Substitutions in an antibody Fv designed against a Rhizoctonia solani DRBM domain-containing protein

Target sequence, from the Rhizoctonia solani DRBM domain-containing protein: MSRQPDPVMTLNNILQRQGRTNALLWKETSAGPAHDPTWTVTAFIDRVEYGYGICTRKMDARQEAARKALEALMLVEMTDRL

Starting Fv sequence: VH: EVQLVQSGAEVKKPGASVKVSCKASGYTFTLGTIHWVRQAPGQGLEWIGGIFTLLGNPFYRRKFQGRVTMTADTSTSTVYMELSSLRSEDTAVYYCARAKPGIIGFAYWGQGTLVTVSS VL: DVQVTQSPSSLSASVGDRVTITCRSSESLVEQQTGNLLSWYLHKPGKAPQLLIYEASNRLSGVPDRFSGSGSGTDFTLTISSLQPEDFATYYCQQLYTPPYTFGQGTKVEIK

The predicted pose of the binder on its target:
Amino acid sequence: MSRQPDPVMTLNNILQRQGRTNALLWKETSAGPAHDPTWTVTAFIDRVEYGYGICTRKMDARQEAARKALEALMLVEMTDRL
Amino acid sequence: EVQLVQSGAEVKKPGASVKVSCKASGYTFTLGTIHWVRQAPGQGLEWIGGIFTLLGNPFYRRKFQGRVTMTADTSTSTVYMELSSLRSEDTAVYYCARAKPGIIGFAYWGQGTLVTVSS
Amino acid sequence: DVQVTQSPSSLSASVGDRVTITCRSSESLVEQQTGNLLSWYLHKPGKAPQLLIYEASNRLSGVPDRFSGSGSGTDFTLTISSLQPEDFATYYCQQLYTPPYTFGQGTKVEIK
């Protein structure tokens, strides 16, 4: 039984294989009180927004942003092929 | 060239709903977010919410939560914003807007849609 | 919610004047990787808003050199170095740090 891959690592690995290691950029912001923050994380690939996540923990928000960005990247690359 | 073209003016009665469309052209529609901003007469600009168009994931300002629904139709490159339970305070020009690649800021705007709510 | 407040609410000026508009945020708008996430817009009645400055200090391509943005953290300024007839409009700042992406209340620049 294979484990679910870390979406941040998967995204980095895909971009590295494509020779685009420096393409990934993160916008990471928080709001609310320090003891109960809301984190918003947005993933950009080549300075285009690909996905976001909103969670109480930064790493959870980043993983959600990466998951959405992976889905978007795959769909965009399928469309370009067509 | 990027264009956002909105549906025409609407006149509605209190309690009704309105659905405004925003058709995009000149870029890859599925990437990024379309935002909605309104301006009531004599007032400033007010951000309503946005939608990531590929996955159809909306996010709304809390004051509109429960009355606003944003959807995206990738087959027609069109975003819709529906506002229900209309009140006279909802009379405004409604704009769709989006960023330009490489820029965090609303570089592209639709022409605006006047929604008038009157008895 | 992050609030942004503009000053002044309105001003009267003549062609050729230097105009300064300020925007103060209730929280810092600095994001570690993307910078100061504040934009400035020009808005005329009957037209869509027009982006002038993004990320506090970057002029959008095609925007005249007389427009400049400055500031960091919570305090930001839009400067028009020499006001032109087409610059009489209402100006808005907007924070793009965290949702909801709030606008300032606007600054109306009127002909004297």

The site spans target strands that carry Leu25 to Ala31, Thr40, Phe44, Val48 to Tyr52 and Ile54, the loop residue Arg47, and a helical face from Lys68 to Val76. The light chain gathers around target Lys27, while the heavy chain covers the Glu49 strand and the helix. Residues are numbered sequentially along each chain. All structures and binding effects described here are computed predictions, and none is measured. Each trial modifies the best design so far, called the reference, and is compared with it.

Trial 1 changes heavy-chain phenylalanine 52 to valine and is predicted to weaken binding. In the reference, this CDR-H2 ring rests against target Glu49. The variant cannot be placed reliably, but a short, branched side chain probably covers less of that strand. Phe52 stays.

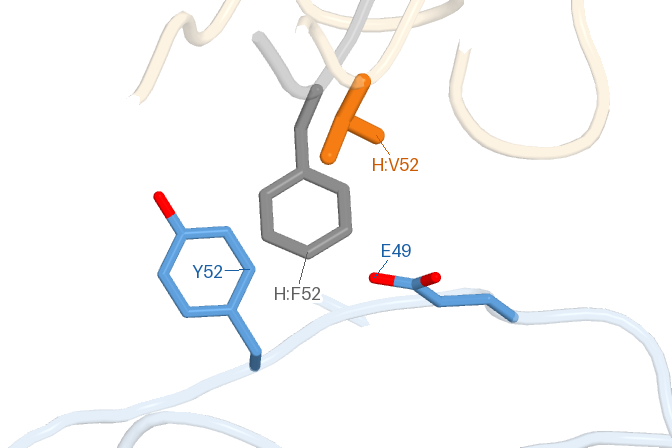
Heavy-chain phenylalanine 52 to valine beside target Glu49 and Tyr52, with the old side chain gray, the new one orange and target residues blue. In every panel, a dashed line is a polar contact in that particular model; the discussion ignores those that don't recur across predictions.

Trial 2 combines heavy-chain proline 58 to alanine with light-chain threonine 34 to glycine, and the pair is predicted to diminish binding greatly. Pro58 in CDR-H2 only grazes target Tyr52, and Thr34 in CDR-L1 lightly brushes target Leu25, Trp26 and Lys27. No dependable complex emerges for the variant, which is dropped. Both substitutions could loosen their loops, but their effects cannot be separated.

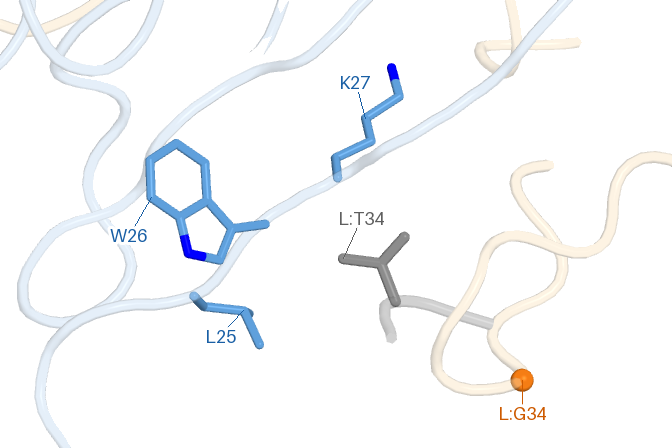
Light-chain threonine 34 to glycine, overlaid on the reference pose, with target Leu25, Trp26 and Lys27.

In trial 3, light-chain threonine 34 to phenylalanine is predicted to strengthen binding. Where threonine hardly reaches the surface, the ring lies against target Leu25, Lys27 and Phe44. Burying these nonpolar groups, including the hydrocarbon stem of the lysine, seems to outweigh the loss of the hydrogen bond and packing between light-chain Gln33 and target Trp26. This variant becomes the reference.

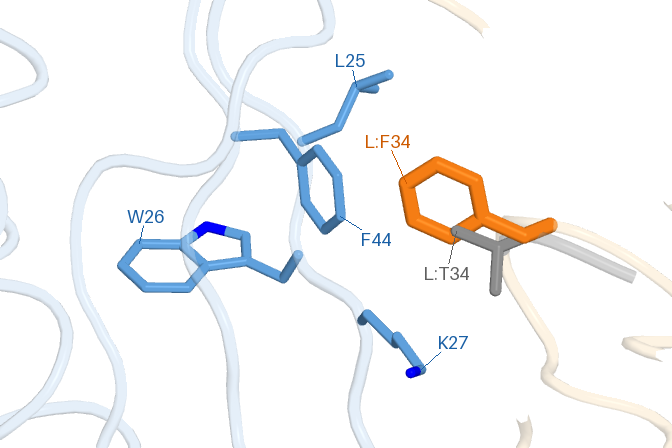
Light-chain threonine 34 to phenylalanine, with target Leu25, Trp26, Lys27 and Phe44.

Trial 4 makes two light-chain substitutions, glutamate 31 to aspartate and proline 99 to histidine, and is predicted to weaken binding sharply. Glu31 in CDR-L1 lies along target Lys27 and hydrogen-bonds to the backbone of target Glu28, while Pro99 in CDR-L3 meets target Thr40. Aspartate may fall short of that backbone, and histidine may fit poorly in the space proline fills, though no trustworthy model is available to check either idea. Neither is kept.

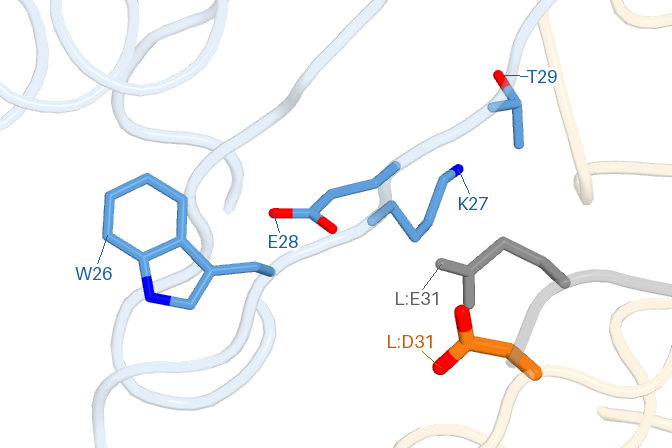
Light-chain glutamate 31 to aspartate, with target Trp26, Lys27, Glu28 and Thr29.

Trial 5 pairs light-chain glutamate 31 to aspartate with light-chain phenylalanine 34 to glycine, and is predicted to diminish binding severely. The variant's placement is uncertain, but it shortens the side chain that reaches target Glu28 and removes the ring covering target Leu25, Lys27 and Phe44. Either loss could undermine CDR-L1, and the reference stands.

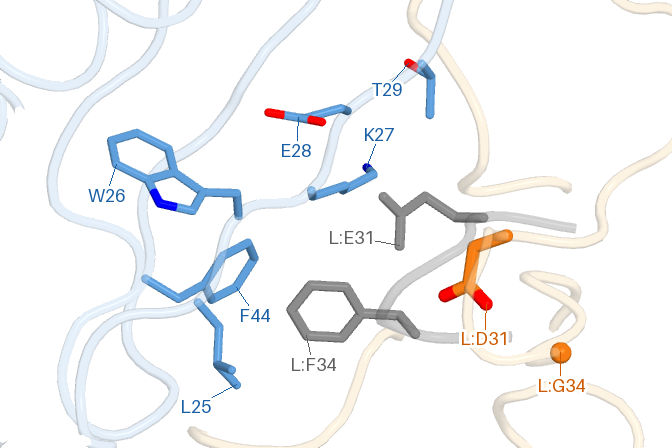
Light-chain glutamate 31 to aspartate and phenylalanine 34 to glycine, overlaid on the reference pose, with target Leu25 to Thr29 and Phe44.

In trial 6, light-chain glutamate 31 to glutamine together with light-chain tyrosine 97 to glutamine is predicted to boost binding. Gln31 preserves the contact with target Lys27 and the bond to the Glu28 backbone. In CDR-L3, Gln97 retains a backbone hydrogen bond to target Lys27 but gives up tyrosine's contacts with target Thr29. Elsewhere, heavy-chain Ile104 settles against target Phe44, light-chain Phe34 reaches target Trp26, and light-chain Glu55 forms a salt bridge with target Arg47. A neutral amide near acidic Glu28 may help, as may less bulk at position 97, but neither is tested alone. Both are carried forward.

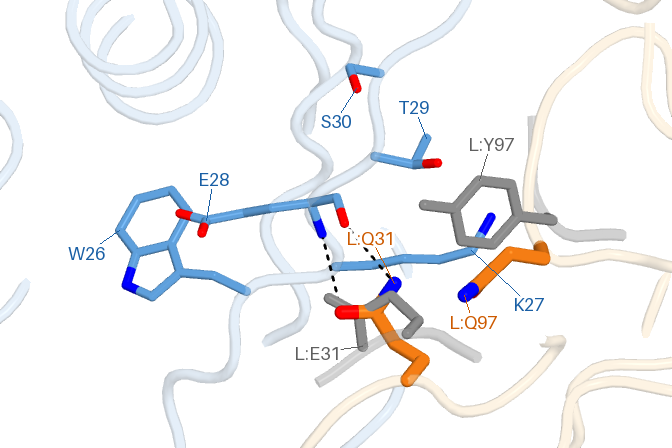
Light-chain glutamate 31 to glutamine and tyrosine 97 to glutamine, with target Trp26 to Ser30.

Trial 7, light-chain glutamine 31 to tyrosine, is predicted to weaken binding greatly. Tyrosine engages target Lys27 and the Glu28 backbone as glutamine does, so its own contacts do not explain the result. Light-chain Tyr101 loses its hydrogen bond to target Lys27, however, suggesting that the ring disturbs the arrangement around the lysine. Gln31 is retained.

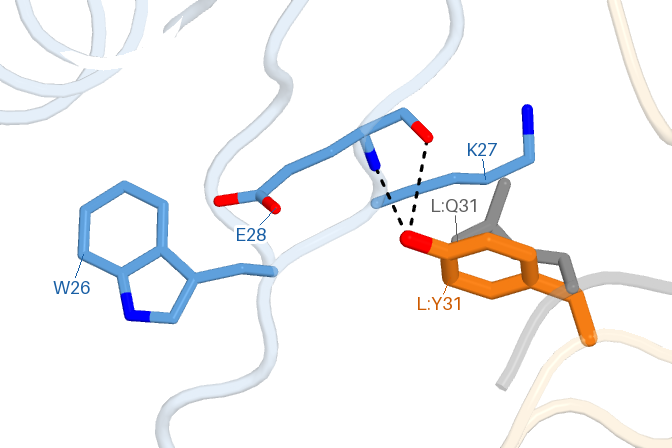
Light-chain glutamine 31 to tyrosine, with target Trp26, Lys27 and Glu28.

Trial 8 changes heavy-chain leucine 55 to isoleucine and heavy-chain phenylalanine 59 to leucine, and is predicted to leave binding about the same. Within CDR-H2, Ile55 still leans on target Lys68 and Glu71, while position 59 trades packing against target Tyr52 for a backbone hydrogen bond to it. Target Arg47 gains a bond to the backbone of light-chain Gln33 and loses its salt bridge with light-chain Glu55. These exchanges appear to balance, and the pair is not adopted.

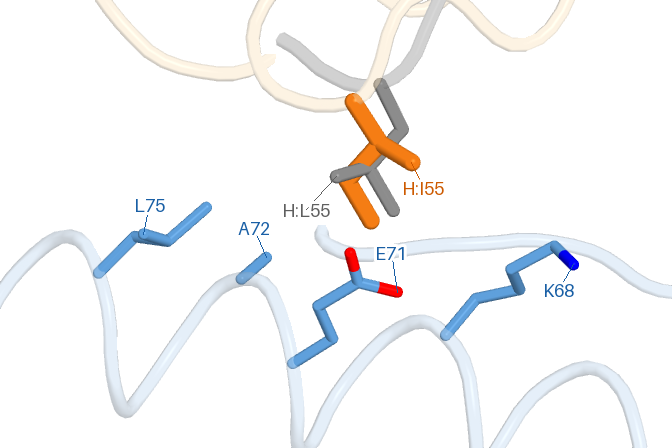
Heavy-chain leucine 55 to isoleucine, with target Lys68, Glu71, Ala72 and Leu75.

In trial 9, light-chain glutamine 97 to tryptophan is predicted to diminish binding sharply. The backbone bond to target Lys27 survives, and the indole adds contact with target Thr29. Yet light-chain Gln31 lets go of target Lys27 and Glu28, and heavy-chain Gly102 loses its bond to target Arg47. Accommodating the large ring plausibly shifts both chains on the target, and Gln97 stays.

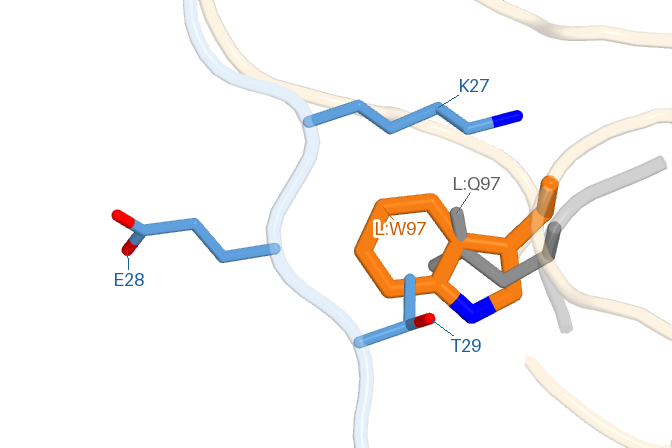
Light-chain glutamine 97 to tryptophan, with target Lys27, Glu28 and Thr29.

Trial 10 converts light-chain phenylalanine 34 to glycine and is predicted to weaken binding severely. Glycine has no side chain to replace the ring against target Leu25, Trp26, Lys27 and Phe44, and the variant finds no reliable binding position. Lost packing and a more flexible loop are likely causes. This substitution could by itself account for trial 5, leaving the effect of aspartate there unresolved. Phe34 is kept.

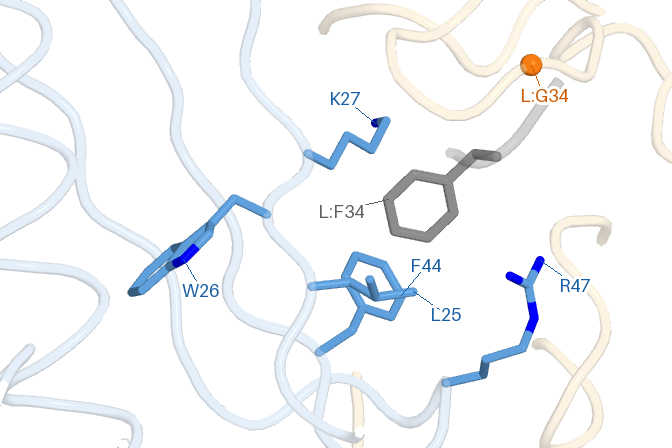
Light-chain phenylalanine 34 to glycine, overlaid on the reference pose, with target Leu25, Trp26, Lys27, Phe44 and Arg47.

Heavy-chain glycine 102 to asparagine, in trial 11, is predicted to diminish binding. This CDR-H3 glycine forms a hydrogen bond between its own backbone and that of target Arg47. Asparagine touches the arginine but lacks the bond, apparently a poor exchange, and is not kept.

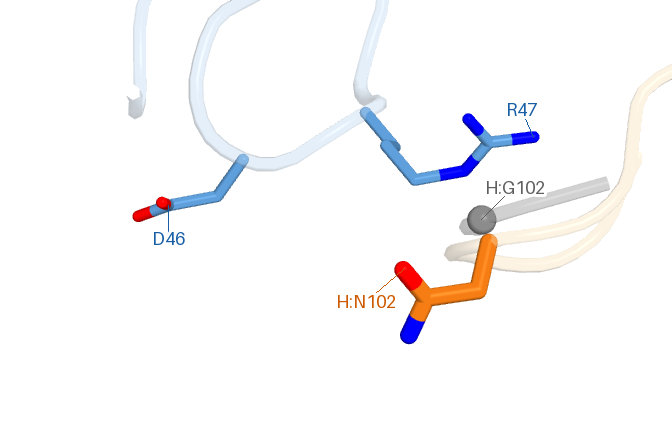
Heavy-chain glycine 102 to asparagine, with target Asp46 and Arg47.

Trial 12 changes heavy-chain glycine 102 to glutamate and is predicted to weaken binding. Glutamate keeps the backbone bond and also rests against target Arg47, so the contacts do not account for the decline. Taken with asparagine, the result suggests that this loop benefits from glycine's small size or backbone freedom. Gly102 remains.

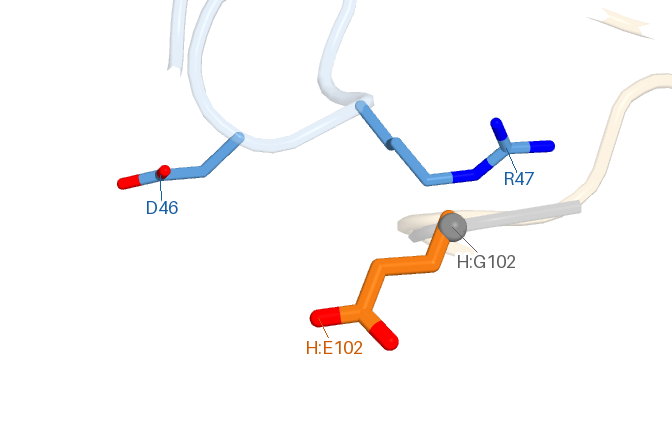
Heavy-chain glycine 102 to glutamate, with target Asp46 and Arg47.

Trial 13 joins heavy-chain leucine 31 to valine with light-chain glutamine 31 to tyrosine, and is predicted to diminish binding greatly. In CDR-H1, valine keeps leucine's contacts with target Tyr50 and Val76 but misses Val48. The tyrosine holds target Lys27 and Glu28 and adds packing and a hydrogen bond at Trp26. Meanwhile, heavy-chain Phe52 leaves target Gly51, and the bonds from heavy-chain Gly102 to target Arg47 and from light-chain Tyr101 to target Lys27 disappear. Because the tyrosine alone is very costly in trial 7, valine need not be responsible. Both are dropped.

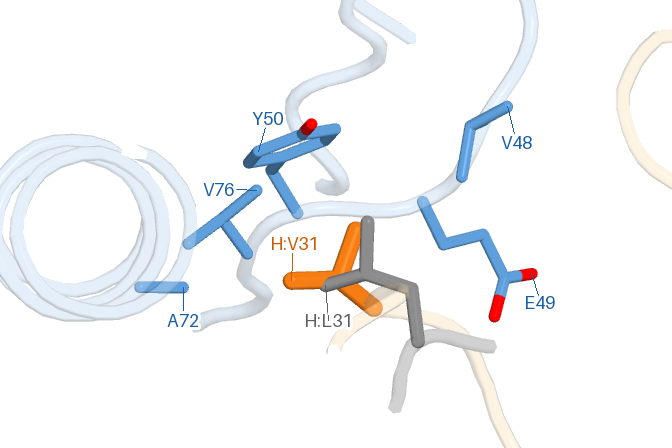
Heavy-chain leucine 31 to valine, with target Val48, Glu49, Tyr50, Ala72 and Val76.

In trial 14, heavy-chain proline 58 to valine with light-chain leucine 96 to glutamate is predicted to leave binding essentially unchanged. Both positions hydrogen-bond through their backbones, to target Tyr52 and Lys27 respectively, and both bonds persist, which may explain the tolerance. Light-chain Gln33 gains a bond to the target Trp26 backbone as light-chain Gln97 loses its bond to target Lys27. The reference stands.

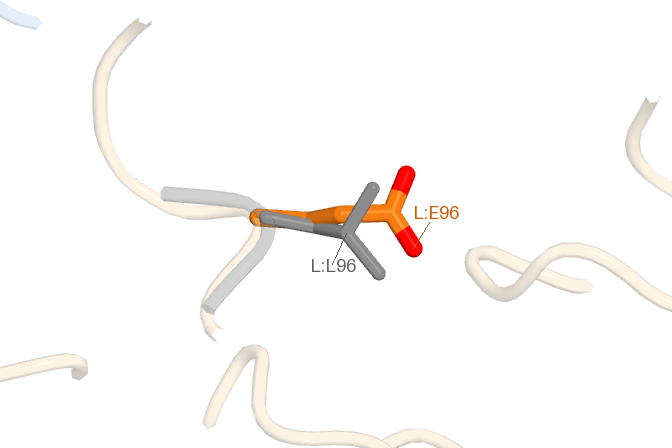
Light-chain leucine 96 to glutamate, with no target residue near enough to be drawn.

Trial 15, heavy-chain leucine 31 to proline, is predicted to strengthen binding greatly. Proline sits against target Tyr50 and Val76 and gives up Val48, just as valine does, so these contacts alone do not explain the gain. Heavy-chain Phe52, however, acquires a backbone hydrogen bond to target Tyr52 and contact with target Ala72. Proline may stiffen CDR-H1 in a shape that seats the neighbouring CDR-H2 more closely. The substitution is kept.

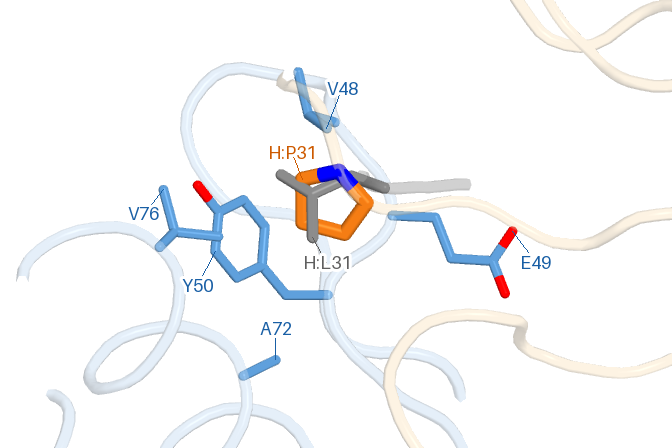
Heavy-chain leucine 31 to proline, with target Val48, Glu49, Tyr50, Ala72 and Val76.

The best design overall is that of trial 15, which differs from the start by heavy-chain Pro31 and light-chain Gln31, Phe34 and Gln97. Its interface is modelled with confidence, and it is predicted to bind far more strongly than the starting Fv.

Final Fv sequence: VH: EVQLVQSGAEVKKPGASVKVSCKASGYTFTPGTIHWVRQAPGQGLEWIGGIFTLLGNPFYRRKFQGRVTMTADTSTSTVYMELSSLRSEDTAVYYCARAKPGIIGFAYWGQGTLVTVSS VL: DVQVTQSPSSLSASVGDRVTITCRSSESLVQQQFGNLLSWYLHKPGKAPQLLIYEASNRLSGVPDRFSGSGSGTDFTLTISSLQPEDFATYYCQQLQTPPYTFGQGTKVEIK

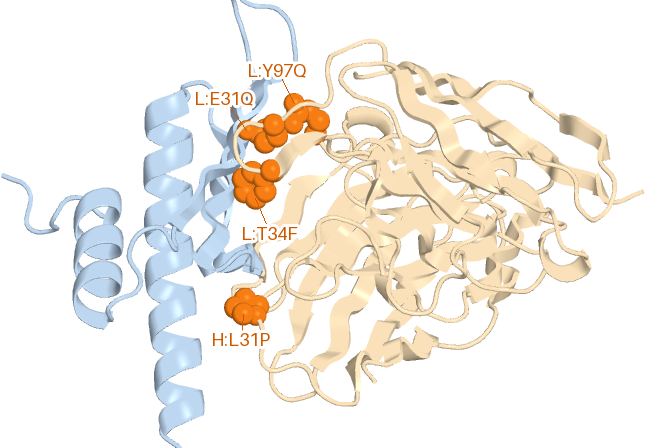
The whole final complex, with the target pale blue, the Fv pale orange and side chains that differ from the start as orange spheres.

Against this target, the predictions favor an aromatic ring at light-chain 34 over target Leu25, Trp26, Lys27 and Phe44, and another at heavy-chain 52 across target Glu49 to Tyr52. They favor proline at heavy-chain 31 against target Tyr50 and Val76, and glycine at heavy-chain 102 beside target Arg47. In the preferred model, aliphatic side chains at heavy-chain 54 and 55 cover the helix, and target Lys27 is held by light-chain Tyr101 and the backbones of light-chain 96 and 97. Around that lysine, glutamines at light-chain 31 and 97 are favored as a pair. The predictions argue against shrinking either aromatic anchor, adding a side chain at heavy-chain 102, or placing tyrosine at light-chain 31 or tryptophan at light-chain 97, where bulky rings keep local contacts while hydrogen bonds elsewhere are lost.